Nanobody replacements against a lipoic acid-binding regulatory protein

The starting design is a 121-residue nanobody (VHH) that sits across the strands and adjoining loops of a lipoic acid-binding regulatory protein from Desulfuromonadales. All structures and binding outcomes here are computed predictions, and none comes from an assay.

Target sequence, possibly one domain of the protein: MTTESVSLQEFPCDYLFKAFGPATAEAAFADRVHAAVNRVTCVSRDALRLRHSRQGSYLCVSIVVYLHNEQQRQRIYQHLRAVEGLKYLL

Starting binder sequence: QLQLVETGGGLVKPGGSLRLSCVVSGFTGPPDEMAWVRQAPGKELEWVSSIDLSDGTTYYEDSVKGRFTISTDNAKNTLYLQMSSLKPEDTAVYYCARIGEDEYGGLSIHWGQGTQVTVSS

Modelled complex:
């Protein structure tokens, strides 16, 4: 199987990142997610959408980012994986 | 047993349509969110579409907007992806995902095994 990790015809695009983290101290987690994305490209805090789970067990931080290429997407995932408190990244 | 089972994949010509189904069983409460994610040959997983089941809000990746529609049928515990105007670059294995909380109040994510979609002339 040939591995081809990049497709330039899919960019530029808006891409949704979803970071799942602790339900407590939600502003701190959201700030860390925002900061991680901003290491790659400038995004307003208003681009973040926060949603608590039905039972309050986790927080989902959603952020739509305009990406110019696959490298930006991979770098954002790399930074998001290092966010303190991250439970899952979709 | 908790299961997600995708069906509806197949071979289709460019410009064609398919409807994928993800039948969910074994869960006692509603999910917080369900999603479709795909993996093309030689590529990493790519999020395609999500539905927030608390308010019905839908989200789409740019390349599928206007061509794909995510929906649910709660009576059948089924998530759908209606795909239209299919292109060769839509060729991938499509997975459904269910995001919610387990009985211990933690994050619970379950994946199906995937269904192959091939768009080729």
């Amino acid at each position: 199987m040939t591995t081809e990790s990049v497709s330039l015809q899919e960019f530029p695009c808006d891409y949704l990142f979803k970071a799942f983290g602790p339900a407590t101290a939600e502003a701190a987690f959201a700030d860390r997610v925002h900061a991680a994305v901003n290491r790659v490209t400038c995004v307003s805090r208003d681009a973040l959408r926060l949603r608590h789970s039905r039972q309050g067990s986790y927080l989902c931080v959603s952020i739509v980012v305009y990406l110019h290429n696959e490298q930006q997407r991979q770098r954002i995932y790399q930074h998001l994986r290092a966010v303190e408190g991250l439970k899952y990244l979709l | 047993q908790l299961q997600l089972v995708e069906t509806g994949g197949g071979l289709v010509k460019p410009g064609g349509s398919l409807r994928l189904s993800c039948v969910v069983s074994g869960f006692t409460g509603p999910p917080d969110e369900m999603a479709w994610v795909r993996q093309a040959p030689g590529k990493e997983l790519e999020w395609v579409s999500s539905i927030d089941l608390s308010d019905g809000t839908t989200y789409y990746e740019d390349s599928v907007k206007g061509r794909f529609t995510i929906s649910t049928d709660n009576a059948k515990n089924t998530l759908y992806l209606q795909m239209s105007s299919l292109k060769p670059e839509d060729t991938a294995v499509y997975y459904c995902a269910r995001i919610g909380e387990d009985e211990y109040g933690g994050l619970s994510i379950h994946w199906g095994q995937g269904t192959q979609v091939t768009v080729s002339s």

All three binder CDRs take part. D32 in CDR1 and E101 in CDR3 hydrogen bond to the target loop spanning S53 to S57. The binder's E33, D52 and D55 form salt bridges within a basic patch made of target K18, R49 and R51. Binder I99, L107, I109 and W111 cover a largely hydrophobic surface that includes target F20, Y58, Y88 and L90, while framework W47 rests on target L16. Each design is compared with the incumbent, the best design so far.

P30A, in CDR1, scores level with the starting design. The proline lies against target R54, and the alanine reaches the same residue through a backbone hydrogen bond. Elsewhere, the framework gains contacts with target L8 and Q9, and binder Y59 loses its hydrogen bond to target R49. The ring appears dispensable, but with no gain the incumbent keeps P30.

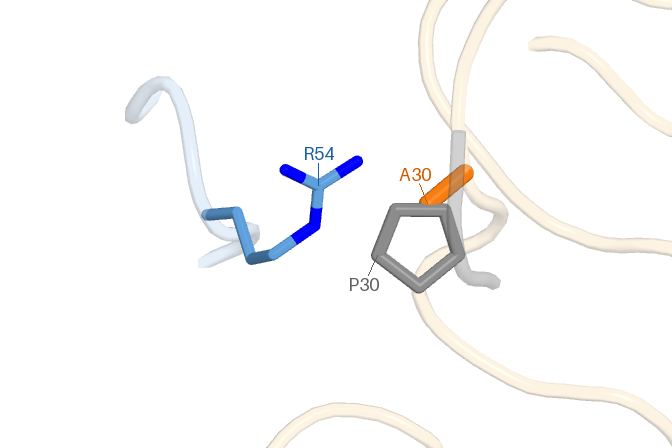
P30A beside target R54, with the old side chain in gray, the new one in orange and the target in blue. Dashes in these pictures mark polar contacts in a single prediction; the text counts only contacts that most of the models share.

E101Q, in CDR3, underperforms in silico. The glutamate hydrogen bonds to target S53 and S57 and to the target backbone at R54, Q55 and S57. With glutamine, the binder cannot be placed reliably. The two side chains are nearly the same size, so the loop probably favors a charged carboxylate, whose oxygens can both accept hydrogen bonds. E101 stays.

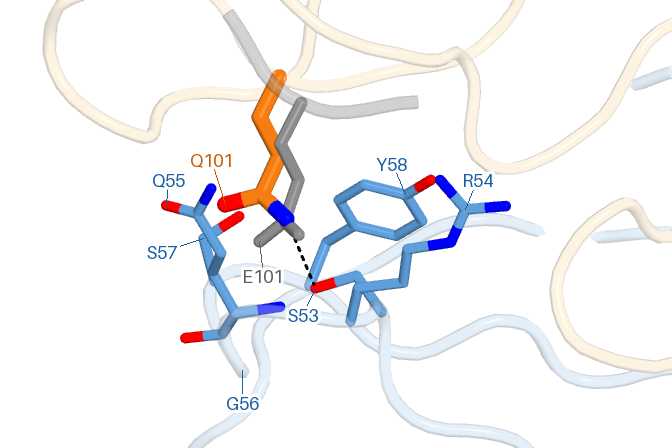
E101Q with target residues S53 through Y58.

With Y59F in CDR2, the score is essentially unchanged. Phenylalanine preserves the contact with target L16 but lacks the hydroxyl that bonds to target R49. That bond seems to contribute little, consistent with its harmless loss in the P30A design. The replacement is not carried forward.

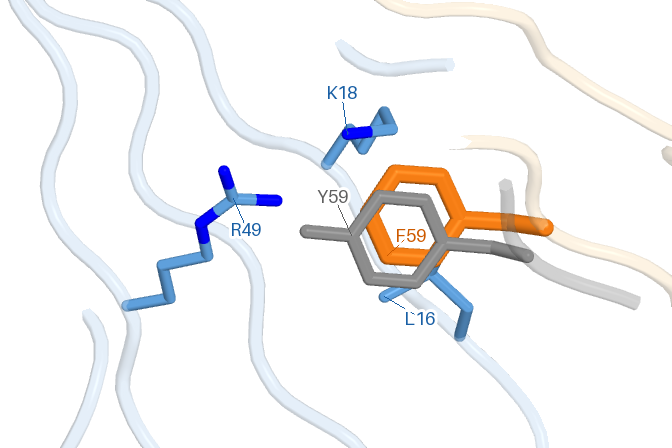
Y59F near target L16, K18 and R49.

D52I, also in CDR2, outperforms the starting design in silico and becomes the incumbent. Aspartate both touches target R51 and forms a salt bridge with it, whereas isoleucine keeps only the packing. The bond from binder Y59 to target R49 disappears again. Arginine offers a hydrocarbon stem as well as a charge, and a plausible reading is that nonpolar contact here is worth more than an ion pair that requires a carboxylate to shed water.

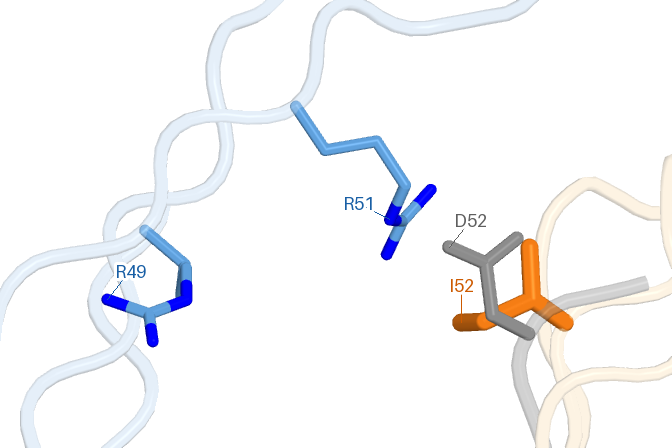
D52I alongside target R49 and R51.

G105A in CDR3 is neither superior nor inferior by the score. The glycine backbone hydrogen bonds to target S57, while alanine has no lasting contact with the target, and binder E101 also stops packing against S57. These contacts appear to be minor. The incumbent remains the D52I design.

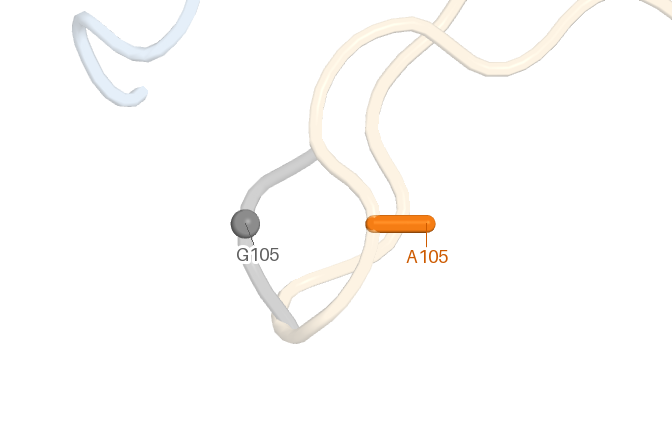
G105A, with the old binder laid onto the new pose and no target residue near enough to draw.

E101R scores far below the incumbent. The glutamate's hydrogen bond network with the target's S53 to S57 loop gives way to a complex too uncertain to interpret. Arginine is longer, positive and a hydrogen bond donor, so it probably suits neither the space nor the backbone NH groups of this loop. As with glutamine, removing the acid is costly, and E101 is retained.

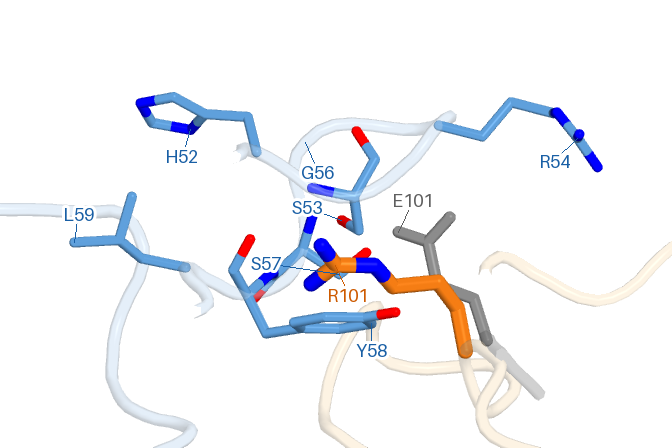
E101R laid onto the earlier design's pose, among target residues including S53, R54, S57 and Y58.

The modelled interface deteriorates sharply with D32F in CDR1. In the incumbent, aspartate sits against target S53 and Y58 and hydrogen bonds to Y58 and the R54 backbone. The phenylalanine design yields no dependable binding arrangement. A ring cannot reproduce those hydrogen bonds and may also crowd the site, though this replacement alone cannot separate the two effects. D32 stays.

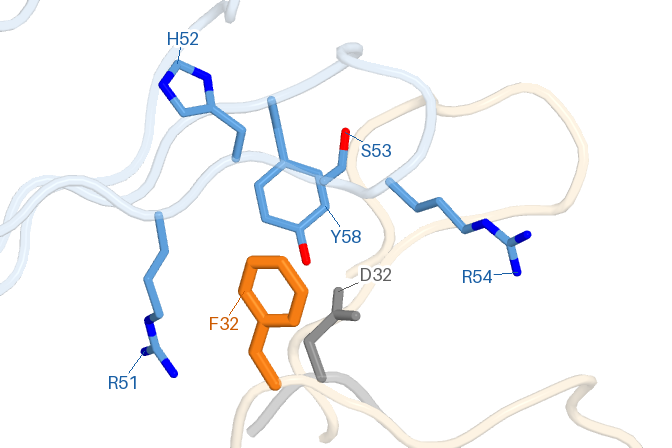
D32F with target R51, H52, S53, R54 and Y58.

G100I, in CDR3, is inferior by the score and is dropped. Glycine only grazes target Y58, and isoleucine finds no stable partner. Binder E101 and L107 gain backbone hydrogen bonds, but L107 leaves target K87, and binder W111 loses both its packing and its hydrogen bond with target Y88. The branched side chain may reshape CDR3 at a position where glycine's flexibility is useful.

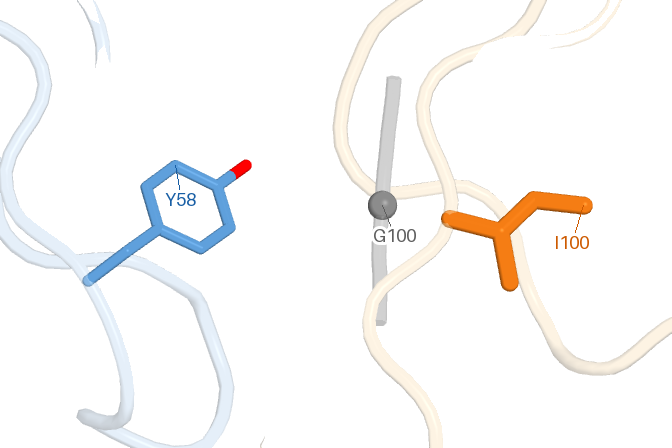
G100I next to target Y58.

E101D scores on a par with the incumbent. Although shorter, aspartate keeps the hydrogen bonds to target S53 and S57 and to the backbone of R54, Q55 and S57. It gives up packing with target S53 and Y58, while binder D32 gains contact with target R54. Taken with the glutamine and arginine results, this suggests that the carboxylate matters more than its exact reach. The incumbent keeps glutamate.

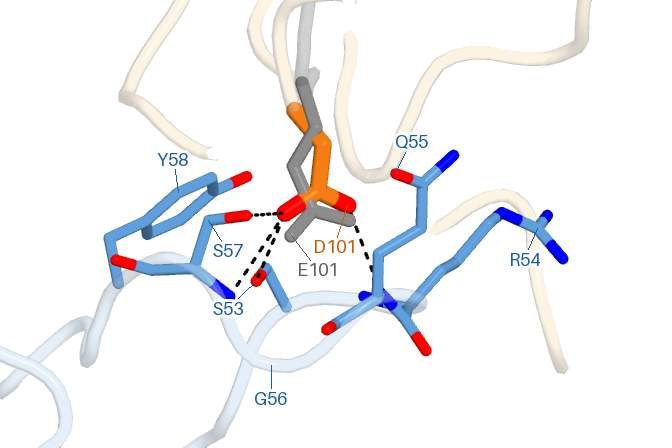
E101D and the target segment from S53 to Y58.

I52N underperforms the incumbent in silico. Asparagine still lies against target R51, as isoleucine does, but binder W47 loses its contact with target L90. Both aspartate and neutral asparagine now rank below isoleucine, which suggests that its advantage comes from nonpolar character or shape, beyond simply removing a charge. I52 is kept.

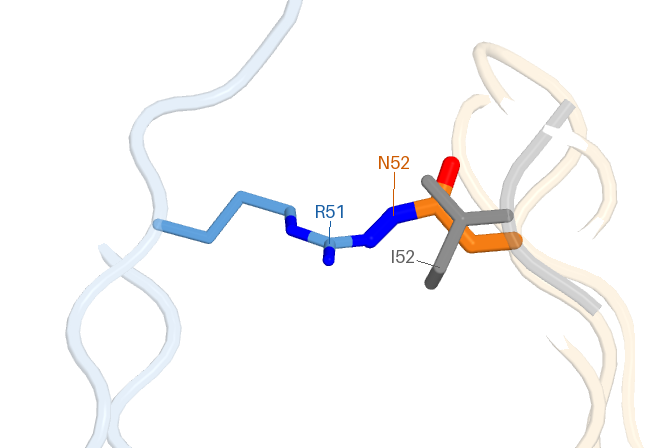
I52N beside target R51.

E33S, in CDR1, is greatly inferior by the score. Glutamate forms salt bridges with both target K18 and R51, and with serine no trustworthy placement of the binder emerges. A short, neutral side chain presumably cannot span these basic residues or offset their charge. Unlike the original salt bridge from binder position 52, these ion pairs appear important, and E33 remains.

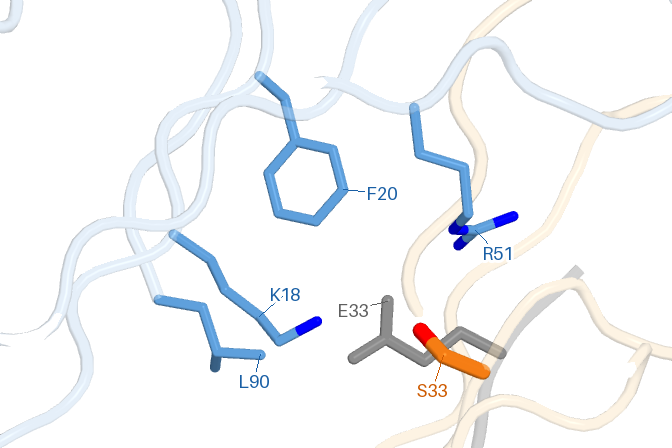
E33S with target K18, F20, R51 and L90.

E33W scores below the incumbent. Tryptophan exchanges the salt bridges for packing against target F20, R51, Y58 and C60. Binder D55 picks up a salt bridge to target R51, and binder W47 loses target L90. The setback is smaller than with serine, so the new contacts may partly compensate for the missing charge. Glutamate is still preferred and is retained.

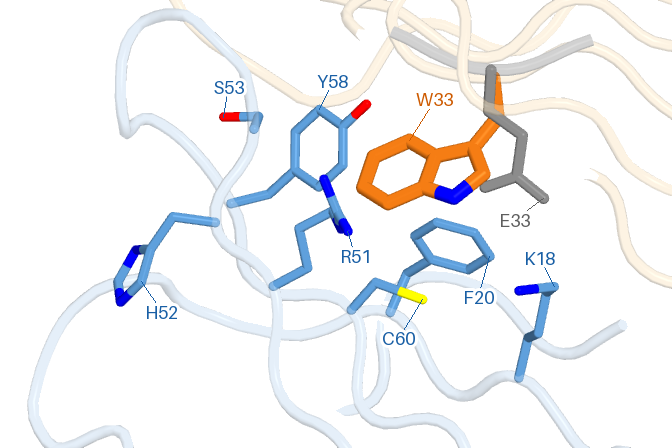
E33W among target residues including K18, F20, R51, Y58 and C60.

With Y59E, the modelled interface improves, and the incumbent becomes D52I+Y59E. Tyrosine at this stage contacts only target L16. Glutamate preserves that contact and adds salt bridges to target K18 and R49, although binder W111 loses its hydrogen bond to target Y88. Since phenylalanine makes no difference in the starting design, the likely benefit is a negative charge within reach of the basic patch.

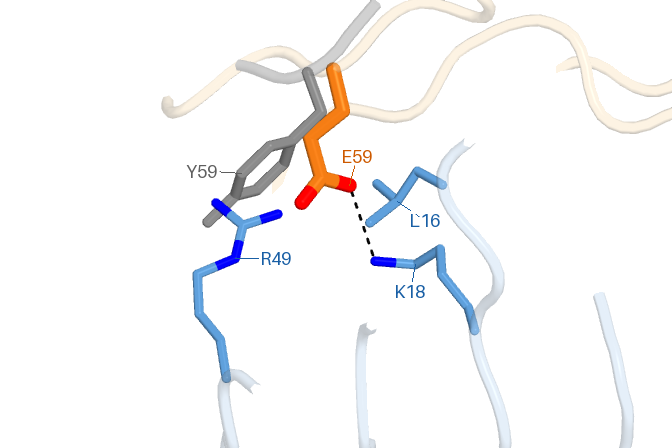
Y59E with target L16, K18 and R49.

L53I in CDR2 leaves the score about where it is. Leucine only brushes target R54, and isoleucine makes no persistent contact. The position seems peripheral enough that a change in branching hardly matters. The incumbent keeps L53.

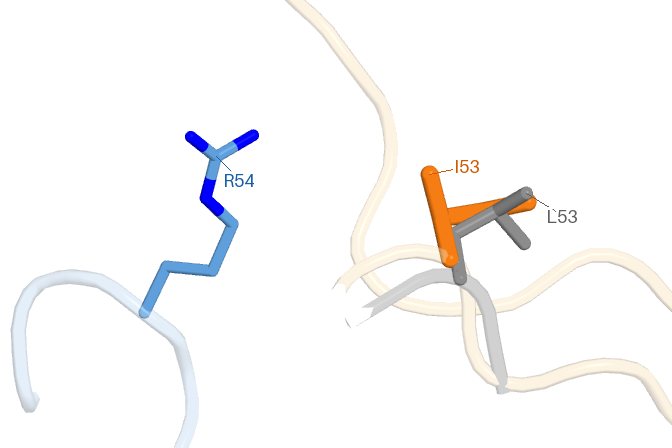
L53I near target R54.

P30G+I99L, pairing replacements in CDR1 and CDR3, underperforms in silico. Glycine retains only a faint contact with target R54 where proline rests against it, and leucine meets target F20 just as isoleucine does. Binder D62 also loses its packing against target C13. A looser CDR1 or a poorer fit at position 99 could be responsible, but neither replacement is tested alone. Both are discarded.

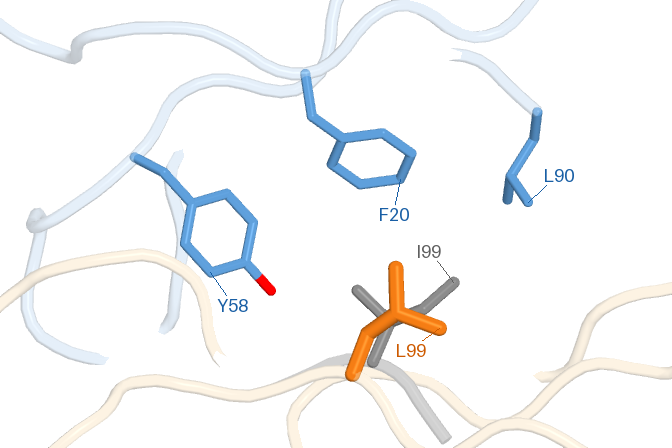
I99L with target F20, Y58 and L90.

I99F+G106E, both in CDR3, is superior by the score and is carried forward. Phenylalanine extends the contact at position 99 from target F20 alone to F20, Y88 and L90. At position 106, a glycine that skims target S57 gives way to a glutamate paired with target K87. In the framework, K43 gains target V6, while E61 loses target Y15 and D62 loses its packing and hydrogen bond with target D14. Fuller hydrophobic coverage and the new salt bridge are both plausible benefits, and their shares cannot be separated.

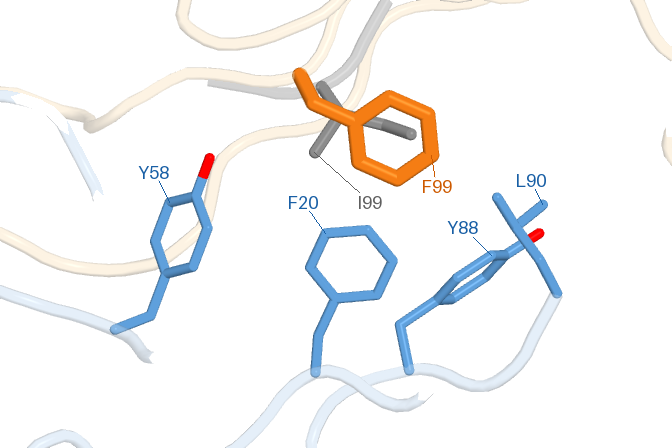
I99F with target F20, Y58, Y88 and L90.

The best design overall is D52I+Y59E+I99F+G106E. It scores far above the start, and its interface is predicted with moderate confidence.

Final binder sequence: QLQLVETGGGLVKPGGSLRLSCVVSGFTGPPDEMAWVRQAPGKELEWVSSIILSDGTTEYEDSVKGRFTISTDNAKNTLYLQMSSLKPEDTAVYYCARFGEDEYGELSIHWGQGTQVTVSS

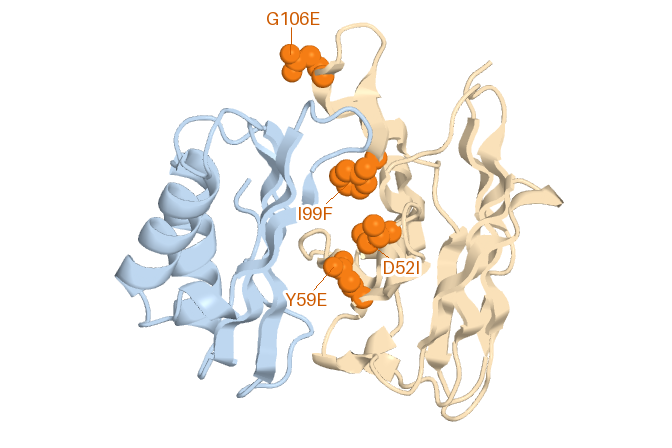
The whole final complex, with the target in pale blue, the binder in pale orange and the side chains that differ from the start as orange spheres.

For this target, the predictions favor a binder with well-placed acids beside a hydrophobic core of contacts. The target's S53 to S57 loop calls for D32 and a carboxylate at binder position 101, either glutamate or aspartate. The basic patch around target K18 and R51 is best served by glutamates at binder positions 33 and 59. Not every basic neighbor calls for an acid, however: binder position 52 does better with isoleucine against target R51. Binder F99, L107, I109, W111 and W47 cover the nonpolar surface around target L16, F20, Y88 and L90, and binder E106 meets target K87, with F99 and E106 supported only as a pair.

The predictions disfavor removing the acids at binder positions 32, 33 and 101, most strongly with D32F, E33S and E101R. They also argue against a small polar residue at position 52, isoleucine in place of G100, and the combination P30G+I99L. The mild replacements P30A, L53I, Y59F and G105A are tolerated but bring no predicted gain in binding.